# Antibody swaps against an Agaricales DRBM domain-containing protein

Target, a DRBM domain-containing protein from Agaricales: MSTNQHFRMQLNNRCQYLGKSHKFEDSTTGPQHQPTWTSIAYVNGIEYGQGSGPSRDVAKERAAQQALNALG

Starting antibody Fv, numbered sequentially along its heavy (H:) and light (L:) chains: VH: EVQLLESGGGVVQPGGSLRLSCAASGFTFDLYEMNWVRQAPGRGLEWVSAIDGDGETAYYADSVKGRFTISRDNSKNTLYLQMNSLRAEDTAVYYCAKPLSTRVPIGAGGGLAYWGQGTLVTVSS VL: DIVMTQSPLSLPVTPGEPASISCRSSQSVLNSRGRNKLDWYLQKPGQSPQLLIYLASNRFSGVPDRFSGSGSGTDFTLKISRVEAEDVGVYYCMQYLQFPYTFGQGTRLEIK

All structures and outcomes here are model-based predictions, untested by experiment.

## Heavy and light loops at the target surface

The first candidate pairs H:Arg103Ala with H:Gly107Thr. The arginine hydrogen-bonds to the backbone of Gly30 (target residues carry no prefix), and the glycine grazes Glu25. With these swaps, the binder's predicted hold loosens, so the starting sequence remains the working design. H:Ala103 only brushes Asp26 and Ser27, H:Thr107 finds no lasting partner, and H:Ile106 leaves Thr38. The lost contacts may explain the decline.

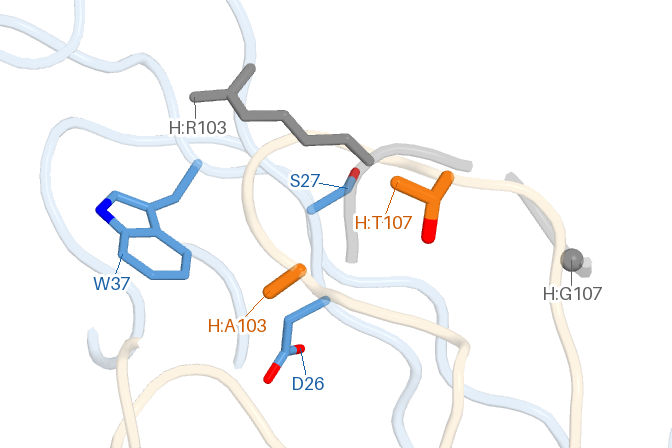
H:Arg103Ala and H:Gly107Thr near Asp26, Ser27 and Trp37, with old side chains gray, new ones orange and target residues blue. Dashes in these pictures mark polar contacts in a single prediction; the text follows the consensus of the predictions, so the two can differ.

H:Asp54Tyr replaces a salt bridge partner of Arg8, while L:Ser32Arg replaces a serine skimming Tyr42, Gly45 and Glu47. The result is likely a far poorer binder than the working design. No reliable pose emerges, though losing an acid beside a basic target residue is a plausible cost.

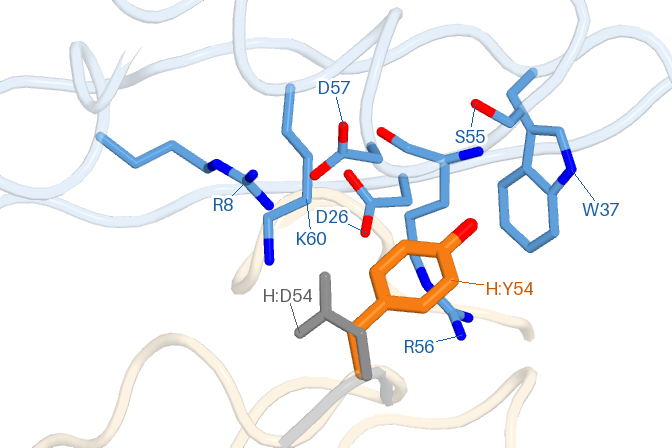
H:Asp54Tyr overlaid on the earlier pose, near Arg8, Arg56 and Lys60.

Next come H:Gly53Ser, H:Ala108Ser, L:Ser32Tyr and L:Phe99Tyr. H:Gly53 grazes Arg56, H:Ala108 has no stable contact, L:Ser32 lies near Glu47, and L:Phe99 rests on Lys23 with a backbone hydrogen bond to Ser21. These enlargements are predicted to weaken binding greatly. The binder cannot be placed with confidence, so crowding is only a guess.

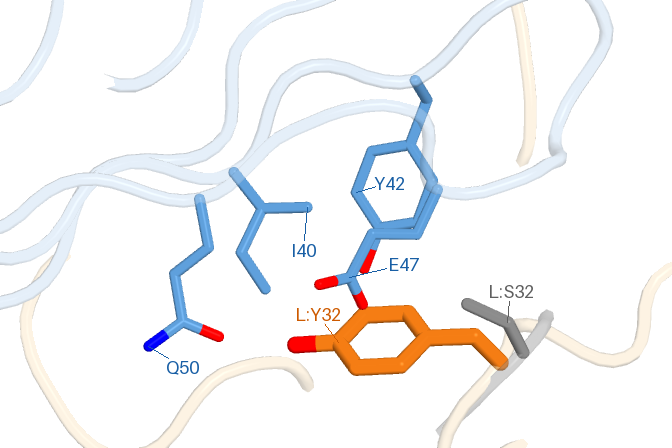
L:Ser32Tyr overlaid on the earlier pose, near Tyr42 and Glu47.

## The light chain and the target's strands

L:Arg33Pro replaces an arginine that lies against Ile40, forms a salt bridge with Glu47 and hydrogen-bonds to Gln50. Alongside it, L:Tyr101Asn replaces a tyrosine that packs against and hydrogen-bonds to Lys23. With both, the modelled hold loosens. The pose is uncertain, but proline cannot supply arginine's charge or reach.

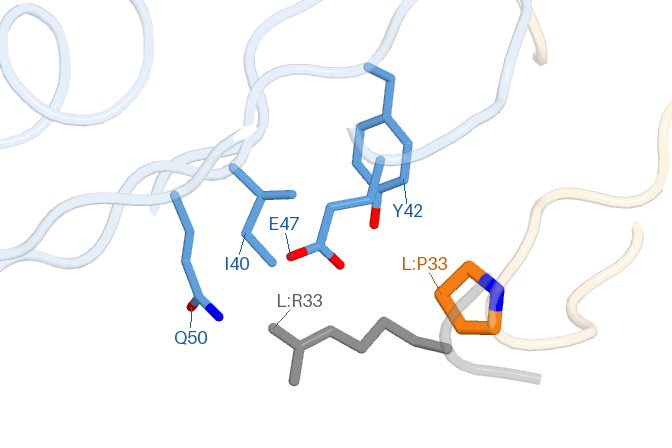
L:Arg33Pro with Ile40, Glu47 and Gln50.

L:Phe99Tyr alone adds a hydroxyl to the ring resting on Lys23. This candidate likely binds on par with the working design and is not kept. Tyrosine preserves the Lys23 packing and the backbone bond to Ser21, suggesting either ring serves, although L:Tyr96 loses its bond to Lys23 and L:Tyr101 its packing there.

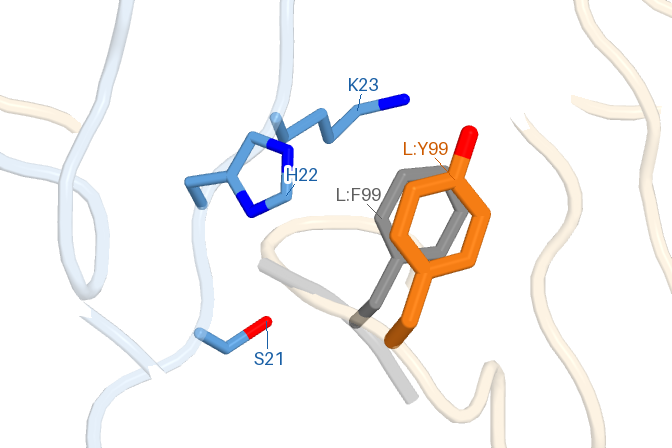
L:Phe99Tyr with Ser21, His22 and Lys23.

Another candidate combines H:Asp30Tyr, L:Asn31Ile, L:Arg33Leu and L:Leu97Trp. H:Asp30 bonds to Arg56 through its backbone, L:Asn31 touches Tyr42, L:Arg33 engages Ile40, Glu47 and Gln50, and L:Leu97 covers Gly45. These largely hydrophobic swaps are expected to weaken binding sharply. No dependable structure results, but losing arginine's polar contacts may contribute.

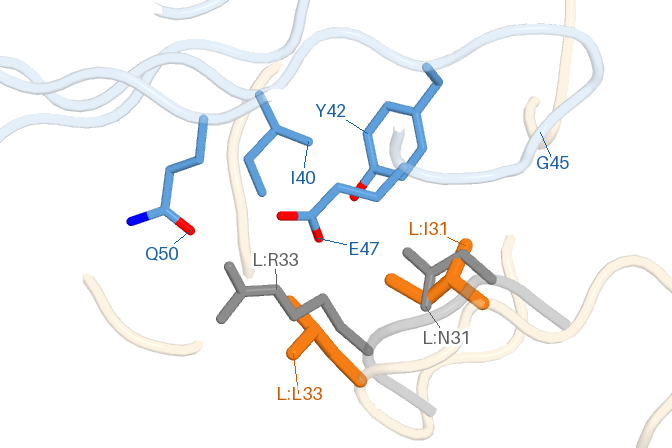
L:Arg33Leu and L:Asn31Ile overlaid on the earlier pose, near Tyr42, Glu47 and Gln50.

## The Arg8 helix and neighbouring strands

H:Thr57Trp arrives with H:Arg103Gln, H:Ile106Thr and L:Phe99Tyr. The threonine only grazes His22, the arginine bonds to Gly30, the isoleucine covers Thr38 and Ile40, and the phenylalanine sits on Lys23. With these swaps, the predicted hold tightens, and all four enter the working design. H:Trp57 spreads across Arg8, Asn12, His22 and Phe24. H:Glu56 gains a salt bridge to Lys60 and H:Tyr59 a bond to the His22 backbone, while positions H:103 and H:106 lose their former contacts and H:Asp54 its Arg8 bridge. The broad indole spanning helix and strand is a likely contributor, though it is never tested alone.

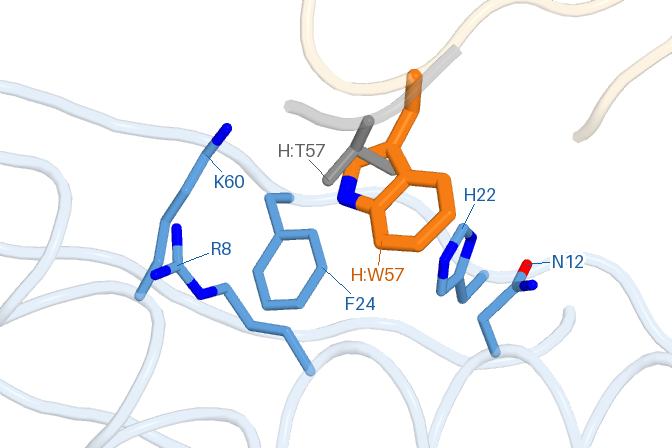
H:Thr57Trp with Arg8, Asn12, His22 and Phe24.

L:Ser32Ala and L:Arg33Leu alter a serine that now touches Ile46 and bonds to the Glu47 backbone, and the arginine engaging Glu47 and Gln50. The pair likely makes a much poorer binder. Alanine keeps the Ile46 packing, but leucine scarcely reaches Glu47 and the polar bonds vanish. Packing alone appears insufficient on this strand.

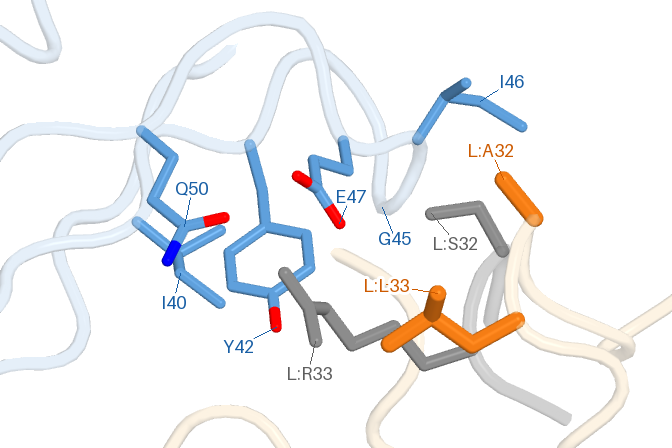
L:Ser32Ala and L:Arg33Leu with Ile46, Glu47 and Gln50.

H:Asp30Tyr, H:Gln103Leu, L:Tyr96Glu and L:Leu97Val change residues that meet Arg56, Ser27, Lys23 and Gly45, respectively. Spread over both chains, they weaken predicted binding. H:Tyr30 adds packing against Trp37, H:Leu103 stays peripheral, and the backbone bonds to Arg56 and Lys23 survive. The shorter L:Val97 nearly loses Gly45, one possible cost.

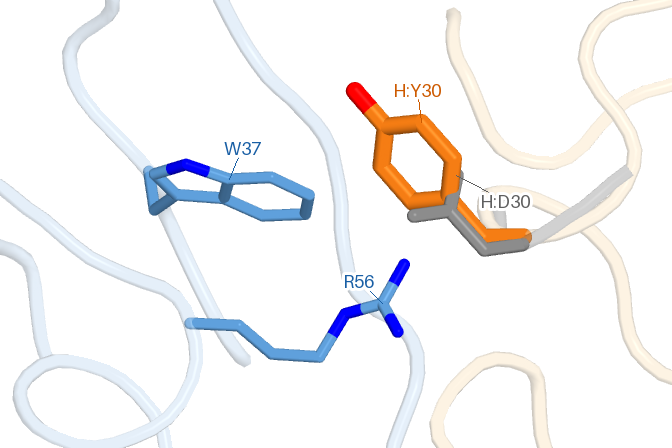
H:Asp30Tyr with Trp37 and Arg56.

## The Lys60 helix and CDR-H3

H:Asp52Arg, H:Thr102Ser, H:Val104Gly and L:Tyr99His come together. The aspartate pairs with Lys60, the threonine and valine skim Ser27, and the tyrosine lies on Lys23. With this set, the computed hold loosens drastically. No trustworthy pose is found, but an arginine facing Lys60 could turn attraction into repulsion.

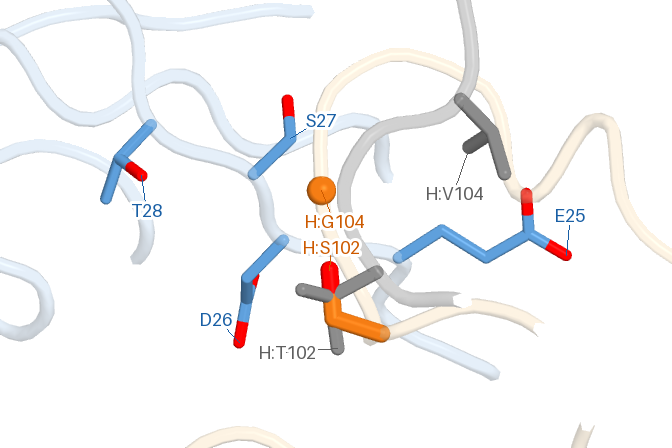
H:Val104Gly and H:Thr102Ser overlaid on the earlier pose, near Asp26 and Ser27.

H:Asp54Phe alone replaces an acid that now rests against Arg56 and pairs with Lys60, despite the nearby like charge of Asp57. This is likely a far poorer binder. Its placement is unresolved, but the result echoes the earlier tyrosine candidate and suggests that this mostly basic patch prefers a small acid to a ring.

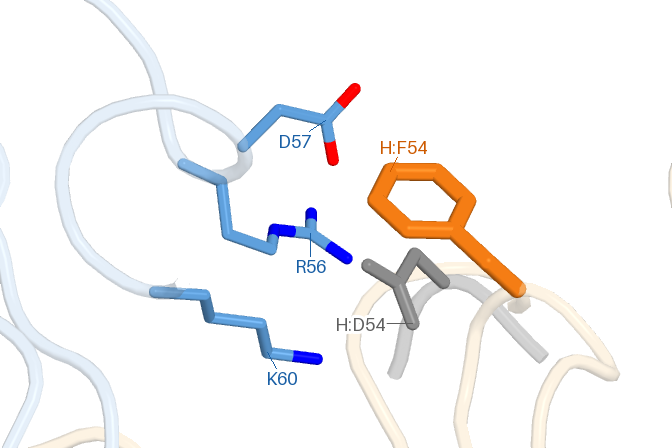
H:Asp54Phe with Arg56, Asp57 and Lys60.

H:Leu100Trp and H:Ser101Asp change residues with no persistent target contact. These CDR-H3 swaps strengthen predicted binding, and both are carried forward. Neither new residue engages the target, so contacts do not explain the gain. An effect on loop shape is possible.

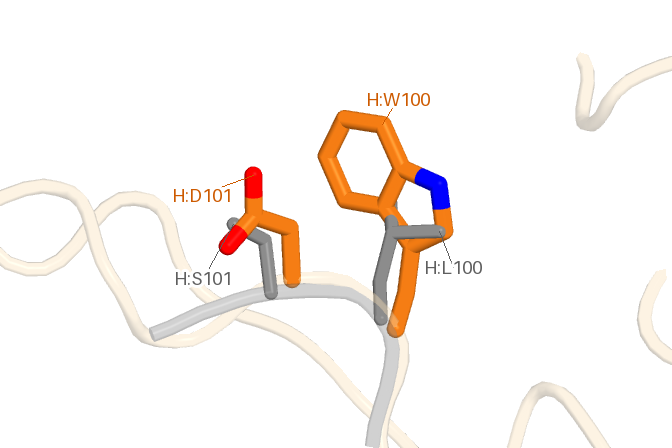
H:Leu100Trp and H:Ser101Asp, with no target residue close enough to draw.

## Around Glu47 and Lys23

The next candidate carries H:Gly107Tyr, L:Ser32Glu, L:Leu97Ser and L:Tyr99Glu. The glycine grazes Glu25 and Tyr42, the serine touches Ile46 and bonds to the Gly45 and Glu47 backbones, the leucine covers Gly45, and the tyrosine meets Lys23. With these swaps, the predicted hold loosens greatly. L:Glu99 and H:Glu33 gain salt bridges to Lys23, but L:Glu32 sits against the like-charged Glu47, L:Ser97 hardly reaches Gly45, and H:Tyr107 has no partner. Repulsion and lost packing may outweigh the new bridges.

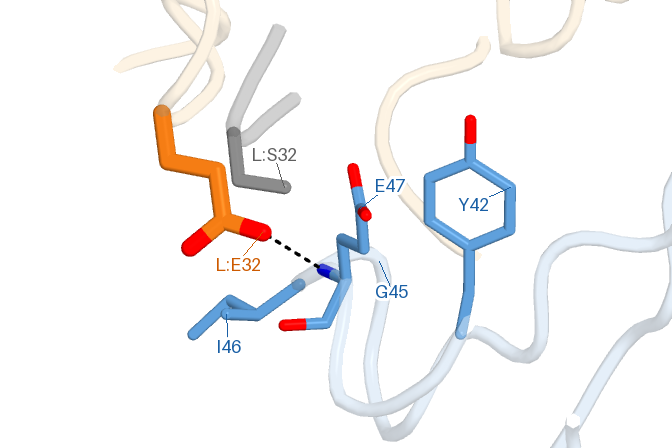
L:Ser32Glu with Gly45, Ile46 and Glu47.

L:Ser32Pro, L:Arg33Lys, L:Tyr96Leu and L:Leu97Gln alter that same serine and leucine, the arginine at Ile40, Glu47 and Gln50, and a tyrosine whose backbone bonds to Lys23. Together they likely give a much poorer binder. Lysine keeps only the Glu47 salt bridge, proline loses serine's hydrogen bonds, and L:Leu96 disengages, while L:Gln97 still covers Gly45. Retaining charge apparently cannot make up for the lost hydrogen bonds.

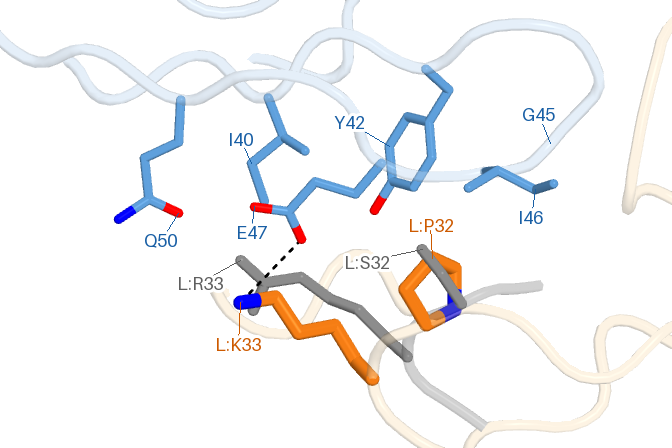
L:Ser32Pro and L:Arg33Lys with Gly45, Glu47 and Gln50.

## The His22 strand and CDR-H2

H:Tyr59Gln removes a ring that packs against His22 and hydrogen-bonds to its backbone and side chain. L:Lys37Gln removes a lysine paired with Glu25 but close to Lys23. These glutamine swaps weaken modelled binding. Both new residues make only glancing contact, and H:Asp54 shifts from Lys60 to Arg8. Relieving repulsion from Lys23 seems not to repay the losses.

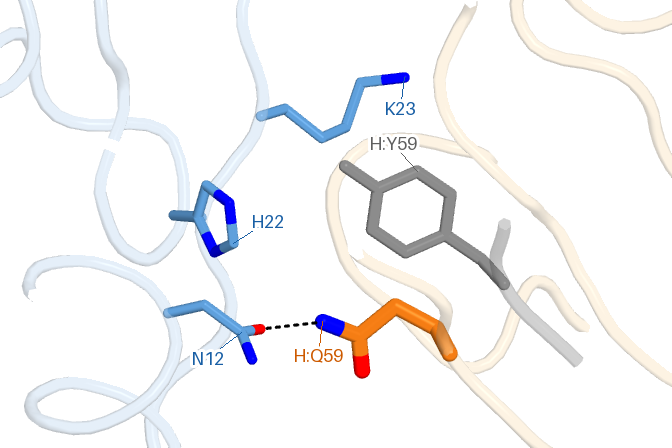
H:Tyr59Gln with Asn12, His22 and Lys23.

H:Thr102Asp, H:Thr106Ser, L:Asn31Arg and L:Tyr99Trp follow. H:Thr102 skims Asp26 and Ser27, H:Thr106 lacks a partner, L:Asn31 brushes Tyr42 and Gly45, and L:Tyr99 rests on Lys23. With this combination, the expected hold loosens. Yet L:Arg31 engages Glu25 and Tyr42, while H:Ser106 and L:Trp99 bond to the backbones of Asp26 and His22, respectively. L:Arg33 leaves Ile40 and H:Asp102 makes no stable contact, but the contacts do not clearly explain the decline.

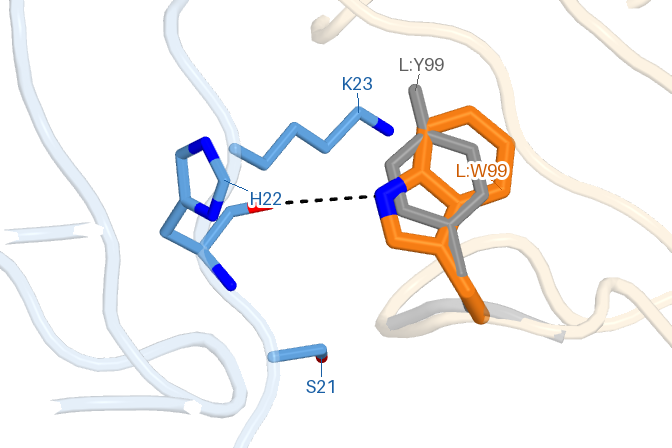
L:Tyr99Trp with Ser21, His22 and Lys23.

H:Tyr59Phe and L:Tyr99Ala trim the tyrosines that meet His22 and Lys23. This candidate is likely a far poorer binder than the working design. Without a credible pose, the missing hydroxyl and the missing ring both remain possible causes.

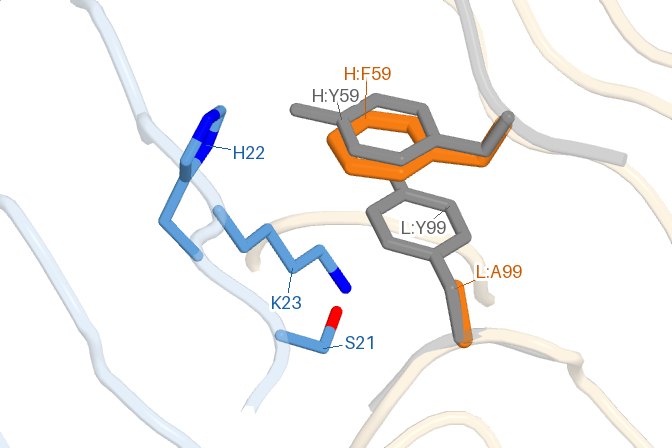
H:Tyr59Phe and L:Tyr99Ala overlaid on the earlier pose, near His22 and Lys23.

H:Ala58Thr changes a residue without lasting target contact, between H:Trp57 and H:Tyr59. This CDR-H2 swap strengthens predicted binding and is kept. Threonine also stays clear of the target, so contacts offer no explanation, though its branched side chain might steady its neighbours.

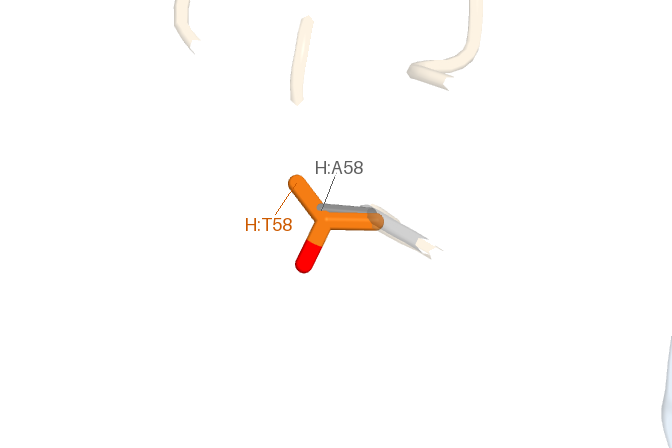
H:Ala58Thr, with no target residue close enough to draw.

## The whole interface

The best design carries H:Thr57Trp, H:Ala58Thr, H:Leu100Trp, H:Ser101Asp, H:Arg103Gln, H:Ile106Thr and L:Phe99Tyr. It is predicted to bind far better than the start, with moderate confidence in the modelled interface.

Final sequence: VH: EVQLLESGGGVVQPGGSLRLSCAASGFTFDLYEMNWVRQAPGRGLEWVSAIDGDGEWTYYADSVKGRFTISRDNSKNTLYLQMNSLRAEDTAVYYCAKPWDTQVPTGAGGGLAYWGQGTLVTVSS VL: DIVMTQSPLSLPVTPGEPASISCRSSQSVLNSRGRNKLDWYLQKPGQSPQLLIYLASNRFSGVPDRFSGSGSGTDFTLKISRVEAEDVGVYYCMQYLQYPYTFGQGTRLEIK

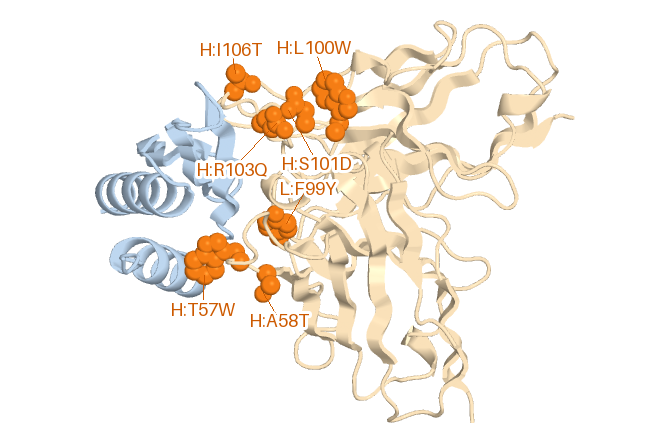
The final complex, with the target pale blue, the binder pale orange and side chains that differ from the start as orange spheres.

On the heavy chain, the predictions favor acids at H:52, H:54 and H:56 facing the basic patch of Arg8, Arg56 and Lys60. They also favor tryptophan at H:57 between helix and strand, and a hydrogen-bonding tyrosine at H:59 against His22. Away from direct contact, they reward H:Thr58 and the H:Trp100 and H:Asp101 pair.

On the light chain, they favor a small hydrogen-bonding serine at L:32, arginine at L:33 for Glu47 and Gln50, lysine at L:37 for Glu25, leucine at L:97 over Gly45, and phenylalanine or tyrosine at L:99 against Lys23.

The clearest thing to avoid is an aromatic ring at H:54. Combined swaps argue, less specifically, against placing like charges opposite Lys60 or Glu47 and against stripping hydrogen bonds from the target's strands.